# Designing a Binder for a Greasy Strand Edged with Charge

The target is CoA pyrophosphatase from an unclassified *Corynebacterium*, and the binder is a small protein of 68 residues. The site poses a mixed chemical problem. Its centre is a greasy strand, I101 to L106, flanked by L86 and M98 on one side and by the helix residues A186, L187, H190 and A191 on the other. Charge lies close by: E81 and D83 are acidic, and R119 is basic. A binder must therefore cover oily surface without leaving the charged groups unanswered.

Every structure, gain, loss and tie described here is a computational estimate, not a laboratory measurement.

Target sequence: MGNIDLGVVEKHFHADRELGAMVQNHAKQAAVLVLLSGEAHARQLPADARVLLTHRSPSLRSHSGQISFPGGRVDSTDLNEVDCALREAWEETGLDRMSVIPLALLPQTYIRATKYPVRPVLGFAAQETAVGVIDYAETDDVFHAKLAHLIDPEQRFRVSYGSWVGDAFFYEGYVIWGFTALVLSALIQHAGWEQPWQRERIYPLAQVLARSKNNESSGY

Starting binder sequence: MIEFFVDELMKKMGGIFSKKFREAAIRLLNMILRGDDSSDEEREKAVEEFEKAFKEAQKKWYEYWKKR

Folding the sequences together gives this model.
């Protein structure tokens, strides 16, 4: 009985809808929580507005040392992508899902290397919630990143790996790159927060990571 | 585009959020994420409407997860 909205969804997300249908039938879906916090009634971006991020443990086999939103694969216990994002955030950070109001589902986004579909779930918390590291073998840092810092042109640059070039952010010793940076860049641009920054500042990914706190074990 | 993304959320949540919440969420997202040409009076009214809808949504949100 989900046919009522198929025409509209297919019209806006035709390619994504076809891929998503195939994933539901034979494969997989992931979700991440893009959790914003700060004053709900501020006239402009509040100075203390933040987004929840994690640092993946360097001991992991994949994505080791990367900065990411809380999230993971949708499993059979999840009602939908929103449920998944909140469950994963609770598992990784202890975030109480009752403190979060989901506001929107952002466009389906794909991991470049694997084409794995990821649904970013935009949420809001009016008060900072108690979060922290739950399992240091999986995640060794959990923090609310200041949006004003991420928007700062001096913190923005690009990284290269082979022919690939992507946006990156410097944040308190970490380098945010890849999927997480893609979503953050899209959020900043869509929200109209973007300030001009030096897009020609492109550095080899391995060089930047070697000087960072990321401690990524994968060769770049 | 904001309107569509809020509507996708509402479909996934099985209608537990009201049309009033929808309008308030869209207004809030426009004010916070994109900026707009609203007057100070329009912004203050939108904030008040969101605060009301947020309290109602918080109650329904709590009941939704309590049933799980």
């Amino acid at each position: 009985m989900g046919n009522i909205d198929l025409g509209v969804v297919e019209k806006h997300f035709h390619a994504d809808r076809e891929l998503g249908a195939m994933v539901q039938n034979h494969a997989k879906q992931a979700a991440v929580l893009v959790l914003l916090s700060g004053e709900a009634h501020a006239r402009q971006l509040p100075a203390d507005a933040r987004v929840l991020l994690t640092h993946r443990s360097p001991s992991l086999r994949s994505h080791s040392g990367q900065i990411s939103f809380p999230g993971g694969r949708v499993d059979s216990t999840d009602l939908n992508e929103v449920d998944c994002a909140l469950r994963e955030a609770w598992e990784e950070t202890g975030l109480d899902r009752m403190s979060v109001i989901p506001l929107a589902l952002l466009p389906q986004t794909y991991i470049r290397a694997t084409k794995y579909p990821v649904r970013p779930v935009l949420g809001f918390a009016a008060q900072e919630t108690a979060v922290g590291v739950i399992d240091y073998a999986e995640t060794d840092d959990v923090f609310h990143a200041k949006l004003a810092h991420l928007i700062d042109p001096e913190q923005r640059f690009r990284v290269s790996y082979g022919s690939w070039v992507g946006d990156a952010f410097f944040y308190e010793g970490y380098v945010i790159w890849g999927f997480t940076a893609l979503v953050l860049s899209a959020l900043i641009q869509h929200a109209g927060w973007e300030q001009p920054w030096q897009r020609e500042r492109i550095y080899p990914l391995a060089q930047v990571l070697a000087r960072s706190k990321n401690n990524e074990s994968s060769g770049y | 585009m904001i309107e569509f993304f809020v509507d996708e959320l509402m479909k996934k949540m099985g209608g537990i959020f009201s049309k009033k919440f929808r309008e308030a969420a869209i207004r809030l997202l426009n004010m916070i994420l994109r900026g707009d040409d609203s007057s100070d009076e329009e912004r203050e009214k939108a904030v008040e409407e969101f605060e009301k809808a947020f309290k109602e949504a918080q109650k329904k949100w709590y009941e939704y997860w309590k049933k799980r």

## Trial 1: K11→E

The first mutation, K11→E, reversed a charge on the binder's helix 1. For this variant, we'd expect binding to be on par with the starting design's. The model could not place the starting design reliably, so K11 had no dependable contacts to compare. In the variant's pose, E11 held no lasting contact with the target, which may be why the swap mattered little. The starting design remained the current lead.

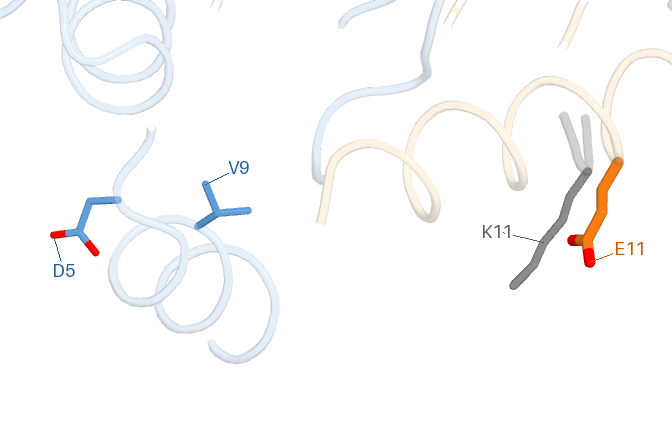
Close-up of K11→E, with the old side chain in gray, the new one in orange and target residues D5 and V9 in blue. These views use one predicted model apiece and draw its polar contacts as dashes; the text goes by what most predictions agree on, which may be fewer bonds.

## Trial 2: V6→L, K12→L and W61→E

Three mutations came together: V6→L and K12→L on helix 1, and W61→E on helix 3. With them in place, predicted binding fell. Neither the old nor the new pose was reliable, so contacts cannot explain the loss. K12→L removed a positive charge and W61→E replaced a large aromatic ring with a negative charge, but the trial cannot say which change did the harm. The lead stayed as it was.

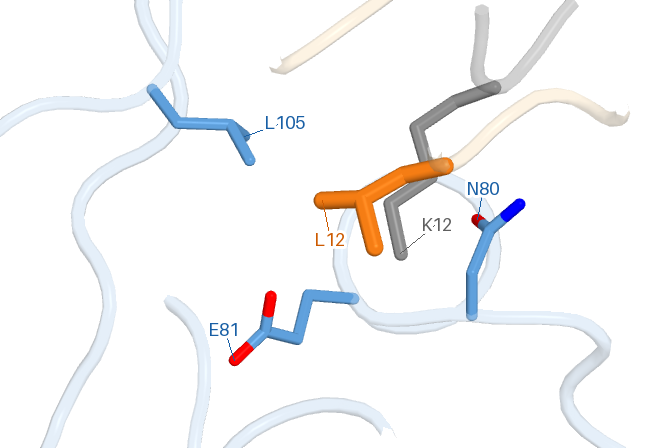
Close-up of K12→L, with target residues N80, E81 and L105.

## Trial 3: R34→E

The mutation R34→E reversed a charge near the end of helix 2. Scored R34→E. Predicted verdict: neutral. E34 made no lasting contact with the target, and a side chain that meets nothing has little to gain or lose by changing its charge. The lead was again unchanged.

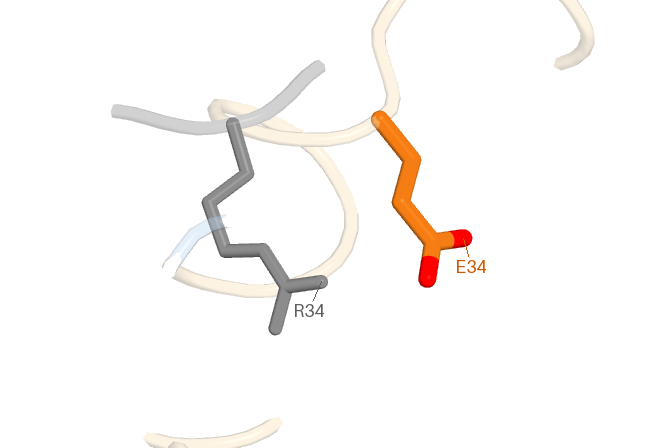
Close-up of R34→E, with the old binder laid onto the new pose and no target residue near enough to be drawn.

## Trial 4: I32→V

I32→V, also on helix 2, trimmed a greasy side chain slightly. I32→V vs. the current lead (predicted binding): a tie. Neither version had a trustworthy pose, so the contacts offer no explanation. The change is at least a mild one, since both side chains are oily and similar in shape. The starting design was still the lead.

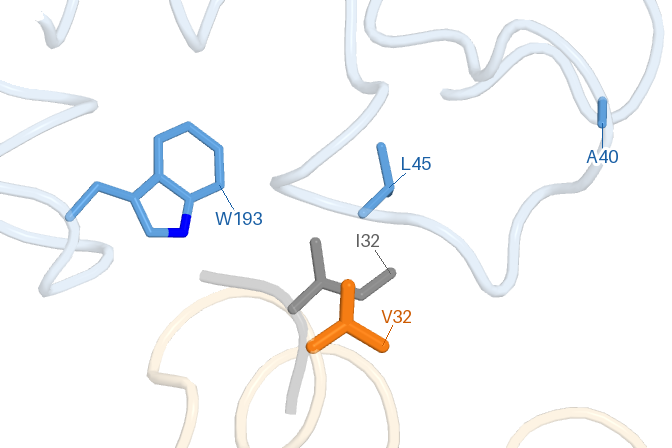
Close-up of I32→V, with target residues A40, L45 and W193.

## Trial 5: F5→Q and E44→R

F5→Q placed a polar amide in the binder's first loop, while E44→R reversed a charge on helix 3. For this double variant, we'd expect binding to be stronger than the current lead's. Q5 lay against the target's L105, shared a backbone-to-backbone hydrogen bond with it, and hydrogen-bonded to R119. R44 found no stable partner. An amide can answer R119 in a way that phenylalanine cannot, a likely contribution, though the two mutations were not separated. The double variant became the current lead.

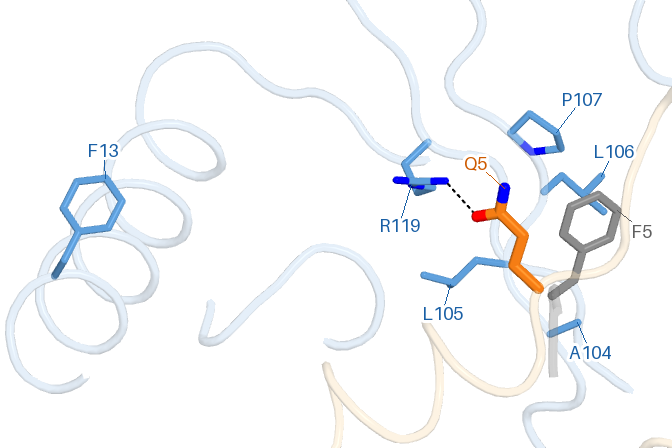
Close-up of F5→Q, with target residues L105, L106, P107 and R119.

## Trial 6: K12→R and F21→Y

K12→R kept the positive charge on helix 1, and F21→Y added a hydroxyl at the start of helix 2. With both in place, predicted binding rose. In the lead, K12 had already formed a salt bridge with the target's E81, rested against N80 and L105, and used its backbone to hydrogen-bond to N80. R12 kept all of this and also reached V82, despite sitting near the like-charged R119. F21 had only grazed I101 and P102, whereas Y21 hydrogen-bonded to the backbone of P102. Both changes plausibly helped, but their shares are unknown. The pair was carried forward.

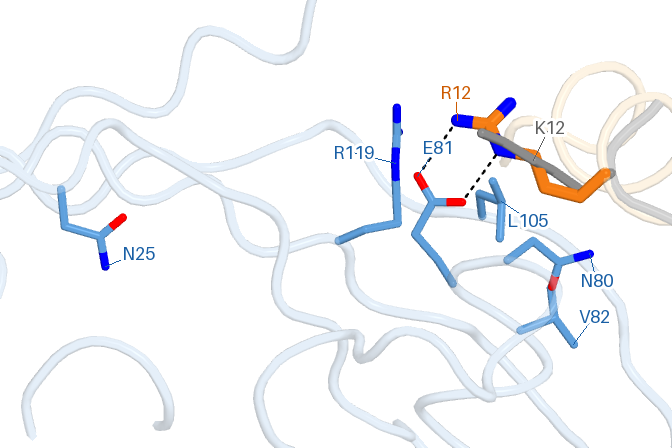
Close-up of K12→R, with target residues N80, E81, V82, L105 and R119.

## Trial 7: I2→V

I2→V shortened a greasy side chain in the first loop. Scored I2→V. Predicted verdict: loss. Both residues lay against the target's L106, A186 and H190, and both kept a backbone hydrogen bond to H190, so the listed contacts do not account for the drop. Valine is smaller, and perhaps filled the space less well. The lead kept I2.

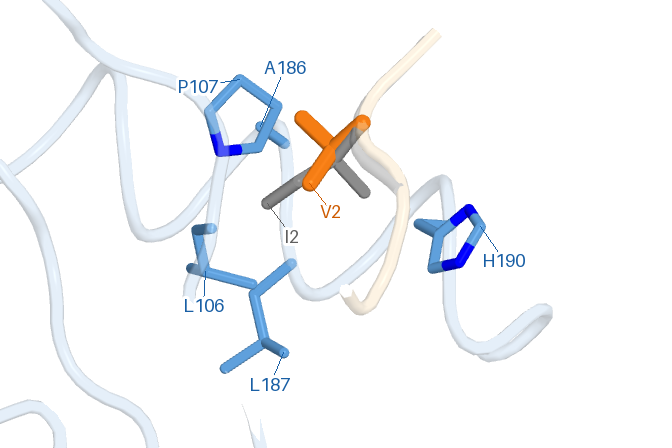
Close-up of I2→V, with target residues L106, A186, L187 and H190.

## Trial 8: R43→Y and K66→R

R43→Y exchanged a charge for an aromatic ring on helix 3, and K66→R changed one basic residue for another near the binder's end. R43→Y with K66→R vs. the current lead (predicted binding): advantage to the lead. R43 had only skirted the target's A42 and L45; Y43 moved to an equally loose position near E39, A40 and F124. Residue 66 had no stable contact in either form. Elsewhere Q5 gained P107 and Y21 gained I101, while R12 lost V82. This mixed picture does not explain the loss, and the lead stood.

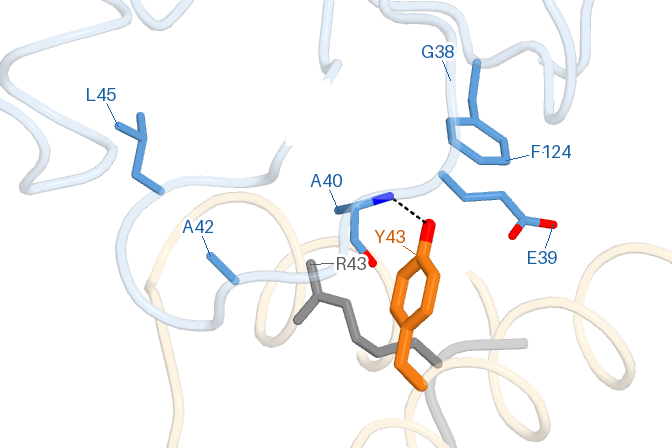
Close-up of R43→Y, with target residues E39, A40, A42, L45 and F124.

## Trial 9: F50→V

F50→V replaced a bulky ring on helix 3 with a small greasy side chain. For this variant, we'd expect binding to be stronger than the current lead's. F50 had rested on the target's I101 and L103, and V50 kept only I101. Yet Y21 now reached I101, and both L28 and V47 reached F124. The smaller side chain may have let its neighbours settle closer. F50→V joined the lead.

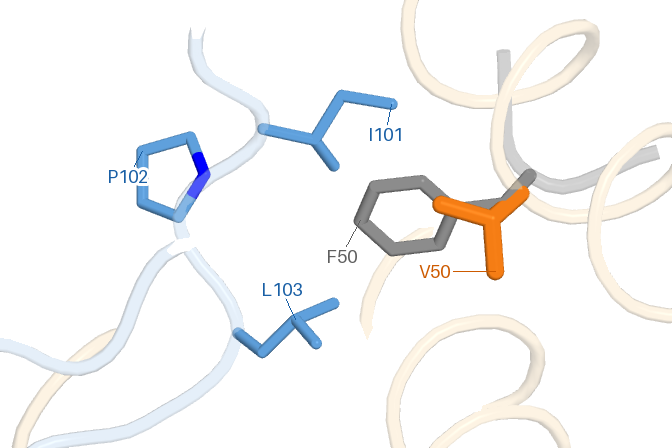
Close-up of F50→V, with target residues I101, P102 and L103.

## Trial 10: Q5→L and L29→M

Q5→L returned a greasy side chain to the first loop, and L29→M put a longer, more flexible one on helix 2. With both in place, predicted binding fell. L5 kept its backbone bond to L105 and added contact with L106 and P107, but the hydrogen bond to R119 was gone. M29 extended from L103 to A104 and L122. Meanwhile I2 lost L106, A186 and its backbone bond to H190. Leaving R119 without its polar partner may have cost more than the added oily contact returned, although L29→M cannot be excluded as a cause. The lead retained Q5 and L29.

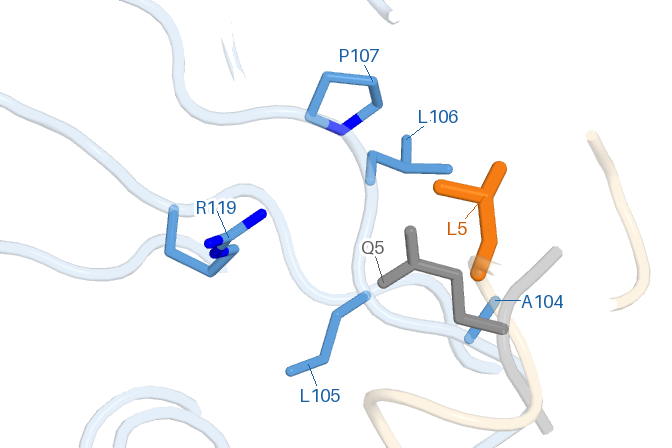
Close-up of Q5→L, with target residues L105, L106, P107 and R119.

## Trial 11: L33→F

L33→F introduced an aromatic ring late in helix 2. Scored L33→F. Predicted verdict: gain. L33 had touched only the target's A191, while F33 covered L36, L187, H190, A191 and W193. F54 also gained V100, though V47 lost F124 and W65 lost L86. The larger ring's broader coverage probably outweighed those losses. F33 entered the lead.

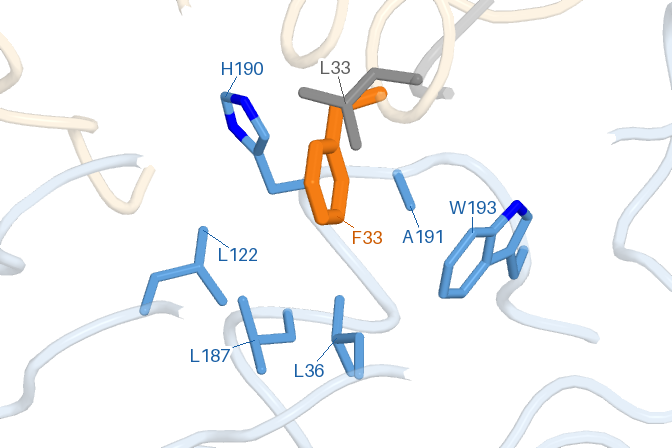
Close-up of L33→F, with target residues L36, L187, H190, A191 and W193.

## Trial 12: E3→D, A25→V and Y62→H

E3→D shortened an acid in the first loop, A25→V enlarged a small side chain on helix 2, and Y62→H changed one ring for another on helix 3. The triple variant vs. the current lead (predicted binding): advantage to the variant. D3 stayed as loosely placed near L105, L106 and P107 as E3 had been, and V25 kept A25's contact with L103. H62 settled firmly against M98, which Y62 had only skimmed. M1 gained a backbone hydrogen bond to H190, L9 gained V82 and V47 regained F124, while I2 lost L106, F4 lost H190 and L28 lost L103. No single mutation can claim the gain. All three were kept.

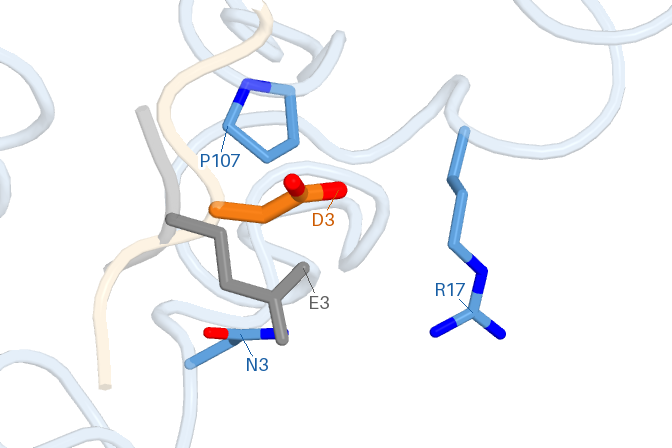
Close-up of E3→D, with target residues N3, R17 and P107.

## Trial 13: F54→Y

F54→Y added one hydroxyl to a ring on helix 3. For this variant, we'd expect binding to be far weaker than the current lead's. F54 had lain on the target's I101 and P102. Y54 kept both, touched V100 and hydrogen-bonded to its backbone, so its local contacts looked richer. Elsewhere, M1 lost its bond to H190, L9 lost V82 and W61 lost M98. A polar group in such greasy surroundings may have carried a cost that the new bond did not repay. The lead kept F54.

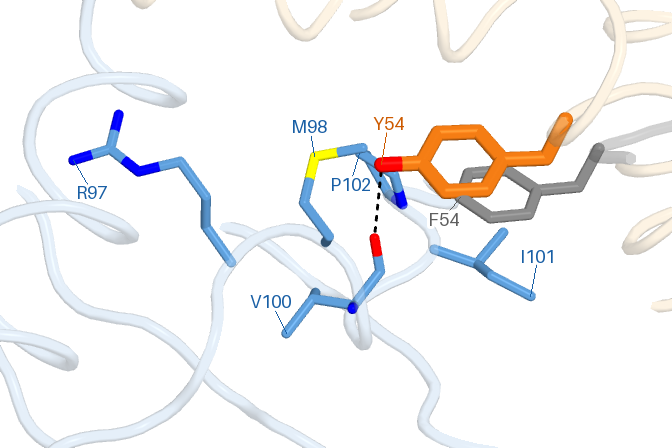
Close-up of F54→Y, with target residues V100, I101 and P102.

## Trial 14: I2→H

I2→H put a polar ring where an oily side chain had been. With it in place, predicted binding fell sharply. I2 had nestled against A186, L187 and H190; H2 held no lasting contact. D3 gained a hydrogen bond to H190, but M1 lost its own, and W61 lost its bond to the backbone of V100. Histidine's polarity probably suits this oily patch poorly. I2 stayed in the lead.

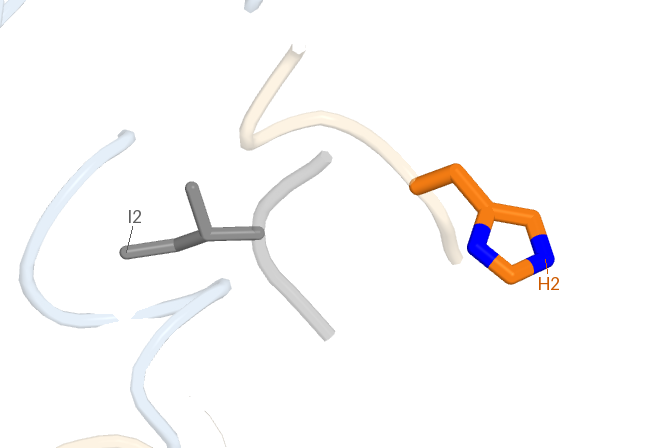
Close-up of I2→H, with the old binder laid onto the new pose and no target residue near enough to be drawn.

## Trial 15: R12→Y, E51→S and F54→H

R12→Y removed a charge from helix 1, while E51→S and F54→H altered helix 3. Scored together. Predicted verdict: a large loss. Y12 kept its neighbours but exchanged the salt bridge with E81 for a hydrogen bond. S51, like E51, was only marginally placed, near I101 and A126. H54 bonded to the backbone of V100 and kept I101, but lost P102. W61 also lost its bond to V100, and H62 lost M98. Losing the charge pair and adding polarity at position 54 are both plausible causes, but the trial cannot divide the blame. The lead was unchanged.

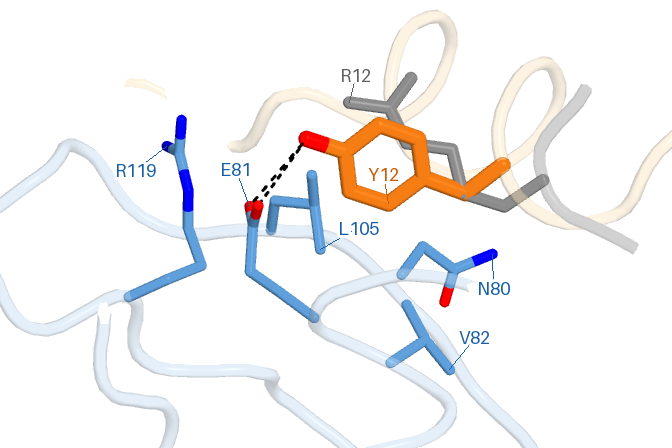
Close-up of R12→Y, with target residues N80, E81, V82, L105 and R119.

## The Final Design

The best design overall was the lead established in Trial 12, predicted to bind far better than the starting design.

Final binder sequence: MIDFQVDELMKRMGGIFSKKYREAVIRLLNMIFRGDDSSDEERRKAVEEVEKAFKEAQKKWHEYWKKR

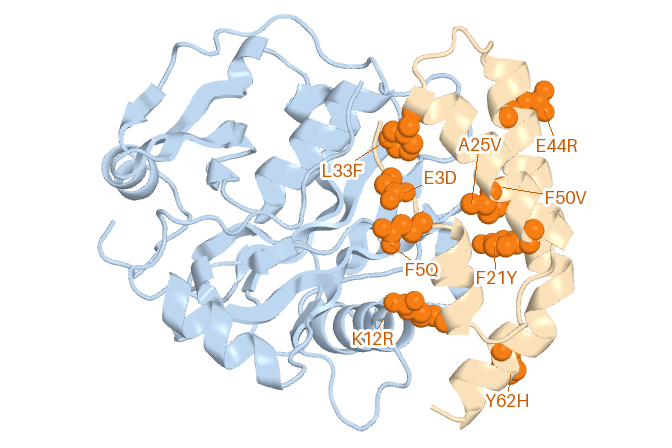
The whole final complex, with the target in pale blue, the binder in pale orange and the side chains that differ from the start as orange spheres.

## What This Target Wants from a Binder

The predictions favor a greasy core with polar groups placed at its edges. Position 2 needs a full-sized oily side chain: valine and histidine, each tried alone, both lowered predicted binding. Position 54 favors plain phenylalanine; tyrosine alone was far worse, and histidine was part of a far worse trio. Position 33 rewards an aromatic ring that can spread over L187, H190 and A191, while position 50 preferred valine to phenylalanine.

At the edges, position 12 appears to want a positive charge facing E81, with arginine the favored form, and position 5 a polar side chain that can answer R119. Both lessons rest on combined mutations and are less certain. So is the value of Y21, which bonds to the backbone of P102. In the final model W61 and W65 cover L86 and M98, while Y64 and R68 engage D83. Of these four, only W61 was varied, within a losing trio.

What to avoid, then, is polarity at positions 2 and 54, and probably the loss of charge at position 12. Positions 11 and 34 tolerated charge reversal, but only in the starting design, whose pose was uncertain.